Researcher: The target is phosphoribosylformylglycinamidine synthase from Thermoproteaceae, possibly a single domain of it: MKYAVYLNVTYKPSIRDPEGETISKDLLGRLGYSVEVRAGKCLVLVIDAQSPEEAASNALKIAKEARLGNPNVHVVEVLKVAPL

The starting nanobody, numbered sequentially along the chain, is: DVQLVESGGGSVQAGGSLRLSCAASGRTYRIGRVAWFRQAPGKEREFVVAINLTLDTTSYADSVKGRFTISVDNAKDTVYLQMNSLKPEDTAVYYCAALDRLTEDGYRRKYWGLGTQVTVSS

Modeller: All structures and outcomes here come from computational predictions of the interface, not from measurements.

Researcher: What's the verdict on R101->K/T103->P in the binder's CDR3? R101 forms a salt bridge with the target's E77 and rests against L79, while T103 touches V75 and E77.

Modeller: Very unfavourable, with much weaker predicted binding. No reliable docked arrangement emerges. Lysine keeps the charge but has less reach, and proline constrains the backbone where it runs beside a target strand. Either could be responsible.

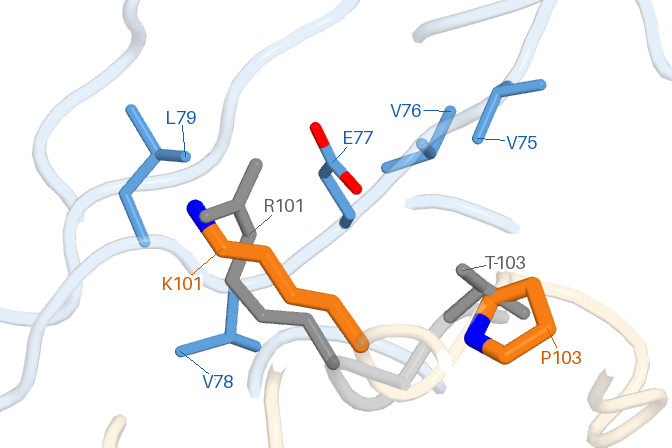
R101->K/T103->P beside target residues V75 to L79, with old side chains gray, new ones orange and the target's residues blue. The close-ups each come from a single predicted structure, whose polar contacts are dashed; the description keeps to bonds found in a majority of the models.

Researcher: What would you anticipate from T54->V/L55->Y in CDR2? T54 touches the target's V78 and K80 and makes a backbone hydrogen bond with V81. L55 lies against P52, E53 and V81.

Modeller: Essentially no change in predicted binding, so the starting design stays the running best. V54 keeps the backbone bond and touches the target's L79 and K80, while Y55 covers the same residues as leucine. This patch seems to accept a ring without rewarding it.

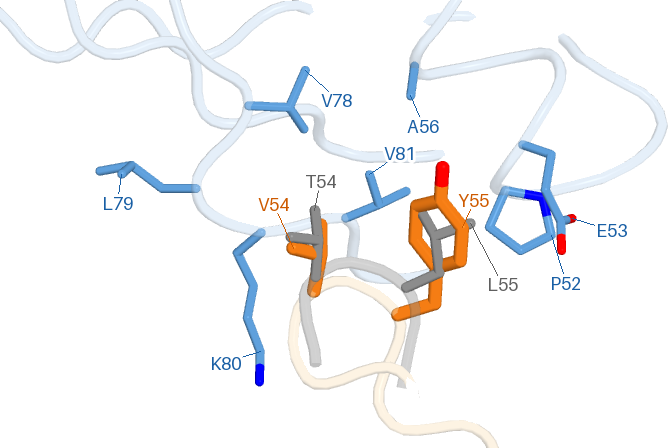
T54->V/L55->Y near target residues P52, E53 and V78 to V81.

Researcher: Is L55->V/R101->Y neutral? It replaces the leucine against the target's P52, E53 and V81, and the arginine paired with E77.

Modeller: No, it's predicted to be highly detrimental, and the binder's placement becomes uncertain. Tyrosine cannot form the salt bridge, a plausible cause, though the shorter valine may also contribute.

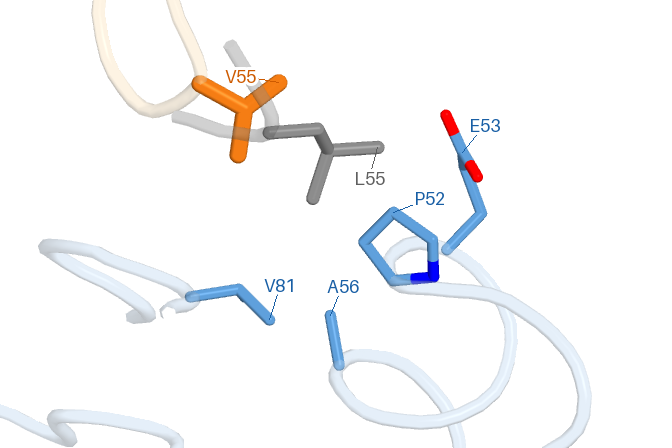
L55->V with target residues P52, E53, A56 and V81.

Researcher: Gain, loss or no change from T54->S/L55->I? These are the CDR2 residues on either side of the target's V81, one bonding to its backbone and one leaning on it.

Modeller: No change is predicted. I55 keeps leucine's contacts. S54 no longer nestles against the target's V78 and K80 but retains the bond to V81, suggesting that the backbone matters more here than threonine's methyl group.

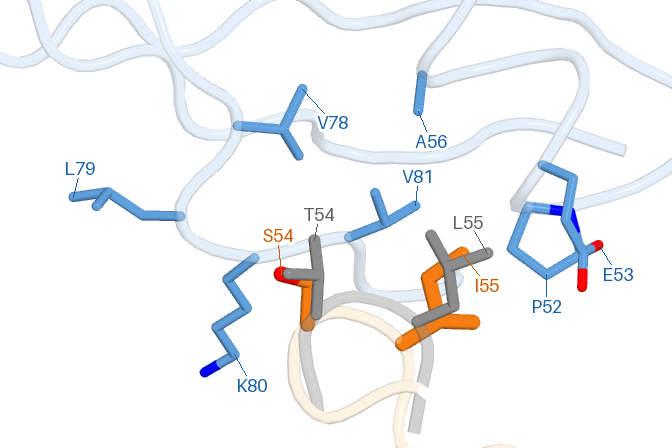
T54->S/L55->I near target residues P52, E53 and V78 to V81.

Researcher: True or false: R101->T/L102->M binds less tightly than the running best. R101 pairs with the target's E77, and L102 touches helix residue L60 while bonding backbone to backbone with V78.

Modeller: True, far less tightly in the prediction, with no convincing complex. Methionine is a fairly conservative replacement for leucine, so I suspect the short, uncharged threonine, but the two changes aren't separated.

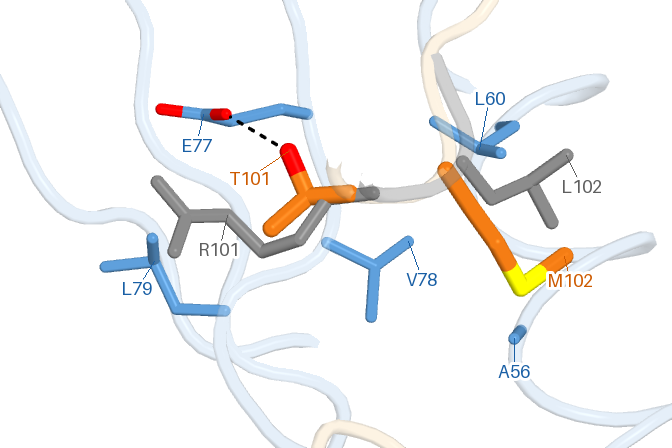
R101->T/L102->M with target residues L60, E77, V78 and L79.

Researcher: Is L102->Y/T103->I harmful or helpful? The old residues contact the target's L60 and V78, and V75 and E77, respectively.

Modeller: Very harmful to the modelled complex, which has no dependable arrangement. Both side chains grow and may crowd the pairing with the target strand, though there are no trustworthy contacts to confirm that.

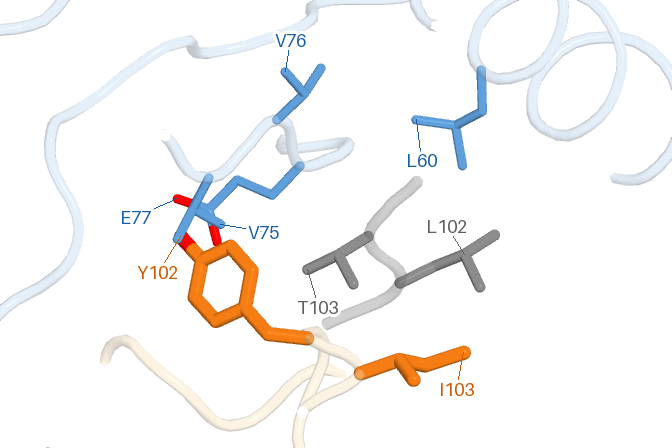
L102->Y/T103->I laid onto the earlier design's pose, with target residues L60, V75, V76 and E77.

Researcher: What's the verdict on T54->I/R101->L? T54 sits along the target's V78, K80 and V81, and R101 along E77 and L79.

Modeller: Strongly unfavourable for predicted binding, and the docking is unresolved. Position 54 has tolerated valine and serine, whereas every replacement of R101 has accompanied a collapse. That points toward the arginine, although it never changes alone.

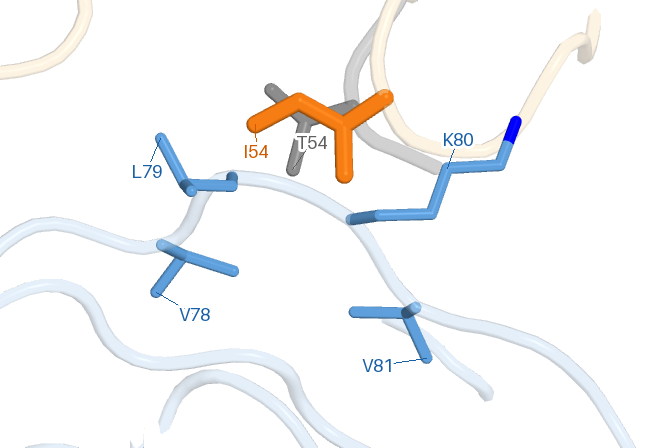
T54->I laid onto the earlier design's pose, with target residues V78 to V81.

Researcher: What would you expect from L102->E/E104->W in CDR3? L102 meets the target's L60 and V78. E104 touches only V76, with which it shares a backbone hydrogen bond.

Modeller: A predicted improvement, and this becomes the running best. Both backbone bonds survive, and E102 still touches the target's L60. W104 spreads across helix residues A63 and K64, loop residues G69, N70 and P71, and strand residues V75 and V76. Its broad ring probably fills a largely nonpolar hollow that glutamate leaves open.

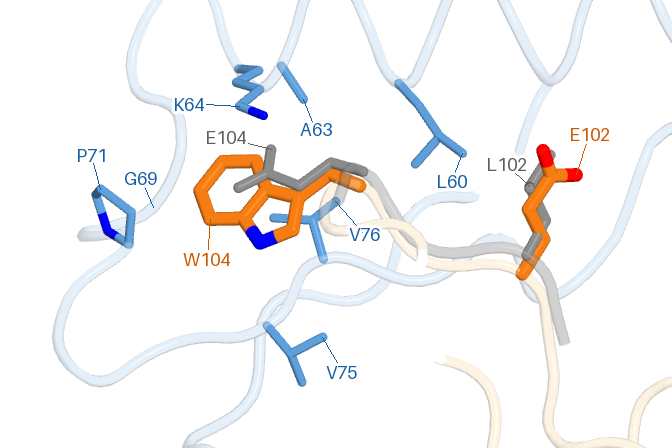
L102->E/E104->W among target residues L60, A63, K64, G69, P71, V75 and V76.

Researcher: Is R30->T/L55->E a neutral change? R30, in CDR1, has no lasting target contact, and L55 lies against the target's P52, E53 and V81.

Modeller: Yes, it's predicted to be neutral, and isn't kept. T30 makes no stable contact either. E55 retains leucine's neighbours despite approaching the like-charged target E53. The binder's R27 loses a salt bridge to the target's E36, and T54 shifts from V78 and K80 to L79, at no apparent net cost.

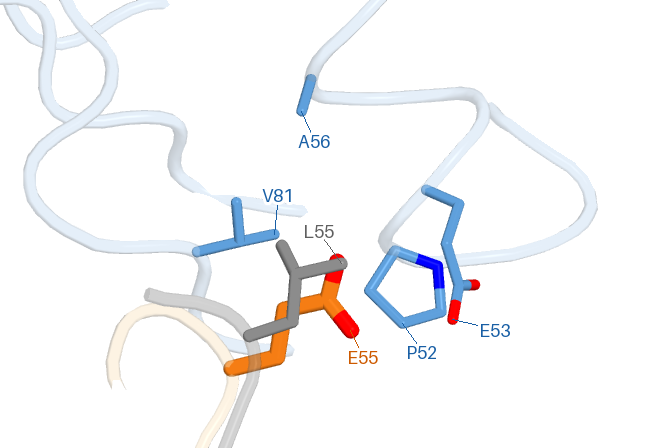
L55->E beside target residues P52, E53, A56 and V81.

Researcher: Gain, loss or no change from R30->S/W104->E? R30 has no stable partner, while W104 spans the target's hollow from A63 to V76.

Modeller: A predicted loss. S30 stays unengaged, and E104 keeps its backbone bond but touches only the target's K64 and V76. The binder's R27 again loses its salt bridge, but the previous variant tolerated that, so the emptied hollow is the likelier cause.

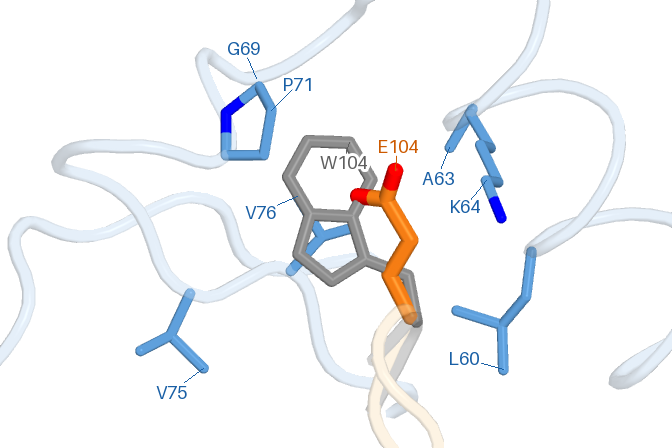
W104->E among target residues L60, A63, K64, G69, P71, V75 and V76.

Researcher: True or false: R30->H/L55->Y binds less tightly than the running best. R30 is still without a partner, and L55 still meets the target's P52, E53 and V81.

Modeller: False; it's predicted to bind more tightly, and both changes carry forward. Y55 keeps the same neighbours, while H30 hydrogen-bonds to the target's E77. The binder's R101 trades its E77 salt bridge for a hydrogen bond to the L79 backbone, D56 gains a salt bridge with the target's K80, and E102 leaves L60. Tyrosine appeared earlier in a neutral variant, so histidine and this rearranged polar network may explain the gain, though neither change is isolated.

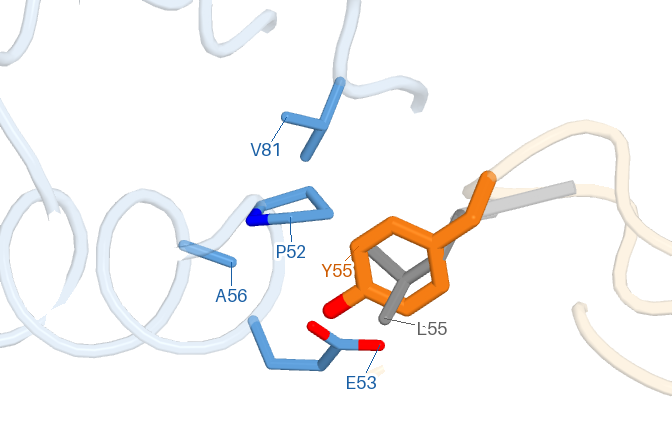
L55->Y against target residues P52, E53, A56 and V81.

Researcher: Is T103->V/W104->Y harmful or helpful? T103 touches the target's V75 and E77, and W104 fills the hollow, now reaching L60 too.

Modeller: Very harmful to predicted binding. V103 keeps threonine's contacts and adds the target's V76. Y104 hydrogen-bonds to the G69 backbone but no longer lies against N70, P71 or V75. A single ring probably covers too little of the hollow, though valine could share the blame.

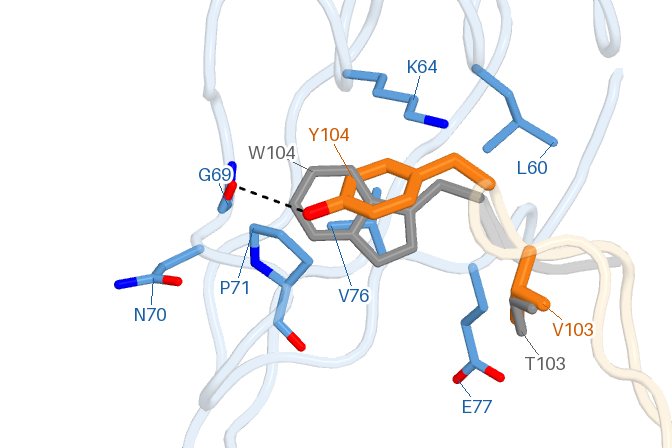
T103->V/W104->Y with target residues L60, K64, G69, N70, P71, V76 and E77.

Researcher: What's the verdict on E102->L/W104->E, restoring both starting residues? E102 makes only its backbone bond to the target's V78, and W104 occupies the hollow.

Modeller: Very unfavourable, with much weaker predicted binding. L102 regains the target's L60, but E104 reaches only K64 and V76. The binder's T103 loses V75, and R101 swaps back from the L79 backbone to E77. Those recovered contacts apparently cannot make up for the tryptophan.

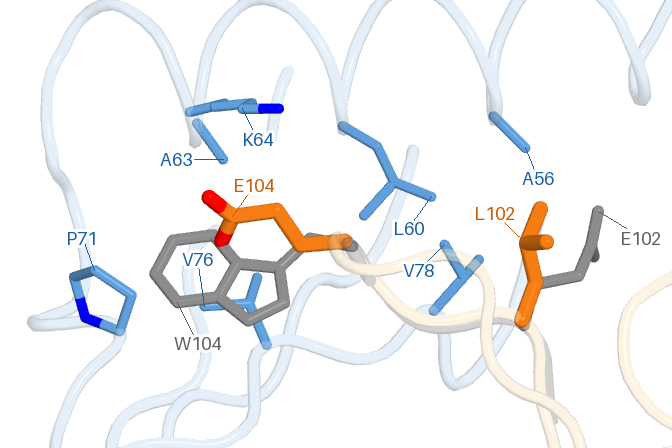
E102->L/W104->E with target residues L60, A63, K64, P71, V76 and V78.

Researcher: What would you anticipate from T54->V/L99->K? T54 touches the target's K80 and bonds to the V81 backbone. L99, in CDR3, has no consistent target contact.

Modeller: Essentially no predicted change, so the running best stands. V54 keeps its predecessor's contacts and adds the target's L79, while K99 stays out of the interface. The binder's R101 again trades the L79 backbone for E77, suggesting that either partner serves it about equally well.

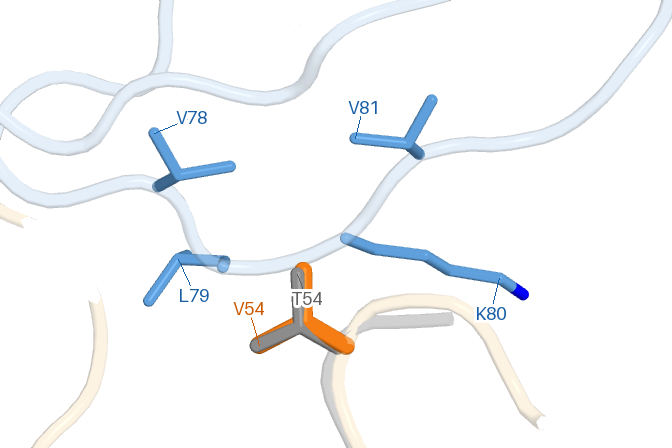
T54->V beside target residues V78 to V81.

Researcher: Is Y29->I/W104->V neutral? Y29, in CDR1, only grazes the target's R38, while W104 contacts the helix, loop and strand around the hollow.

Modeller: No, it's highly detrimental in the prediction. I29 has no persistent contact, and V104 keeps its backbone bond but touches only the target's K64 and V76. The binder's T103 loses V75, while R27 picks up P13. Since Y29 made so little contact, the likely lesson is that position 104 needs size as well as hydrophobicity.

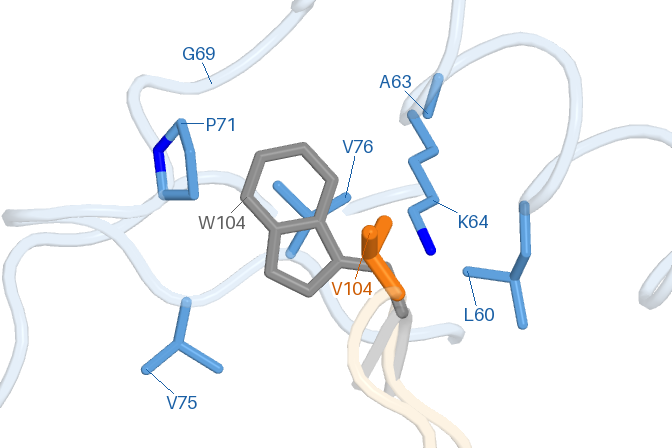
W104->V among target residues L60, A63, K64, G69, P71, V75 and V76.

Researcher: Gain, loss or no change from R27->K/T103->V? R27, in CDR1, forms the salt bridge with the target's E36, and T103 rests on V75 and E77.

Modeller: No change in predicted binding, so it isn't adopted. K27 loses the bridge, which appears dispensable. V103, similar in shape to threonine, keeps the same contacts. Its tolerance here points to tyrosine as the problem in T103->V/W104->Y.

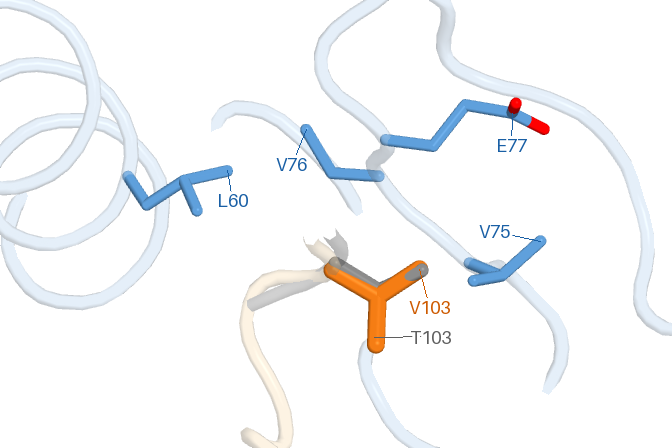
T103->V beside target residues L60, V75, V76 and E77.

Researcher: Which design is best overall?

Modeller: The one carrying R30->H/L55->Y/L102->E/E104->W, with a confidently modelled interface and far better predicted binding than the start: DVQLVESGGGSVQAGGSLRLSCAASGRTYHIGRVAWFRQAPGKEREFVVAINLTYDTTSYADSVKGRFTISVDNAKDTVYLQMNSLKPEDTAVYYCAALDRETWDGYRRKYWGLGTQVTVSS

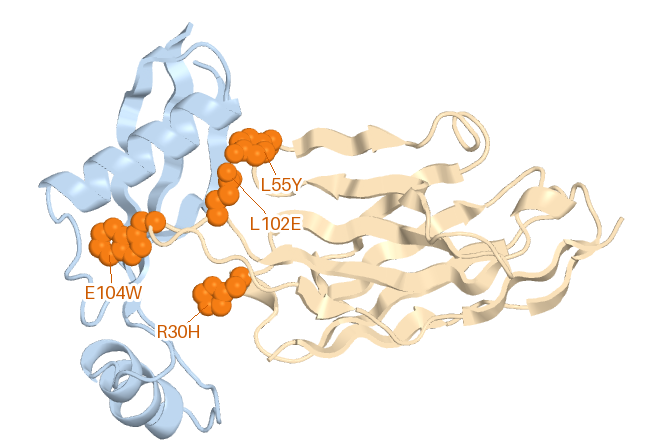
The whole final complex, with the target pale blue, the binder pale orange and side chains that differ from the start as orange spheres.

Researcher: What does this target want from a binder?

Modeller: The predictions favour backbone pairing along its V75 to V81 strand, with binder positions 104, 102 and 54 bonding to V76, V78 and V81. The clearest side-chain preference is tryptophan at 104, filling the hollow between helix, loop and strand.

They also favour keeping arginine at 101, near the target's E77 and L79, and the best design adds polar links from H30 to E77 and D56 to K80. Threonine or valine suits 103, and glutamate or leucine fits 102. Position 54 accepts small side chains, and 55 takes leucine, isoleucine, tyrosine or glutamate.

Avoid glutamate, valine or tyrosine at 104. Be wary of replacing R101, putting proline at 103, or enlarging 102 and 103 together, although those predicted losses all come from paired changes.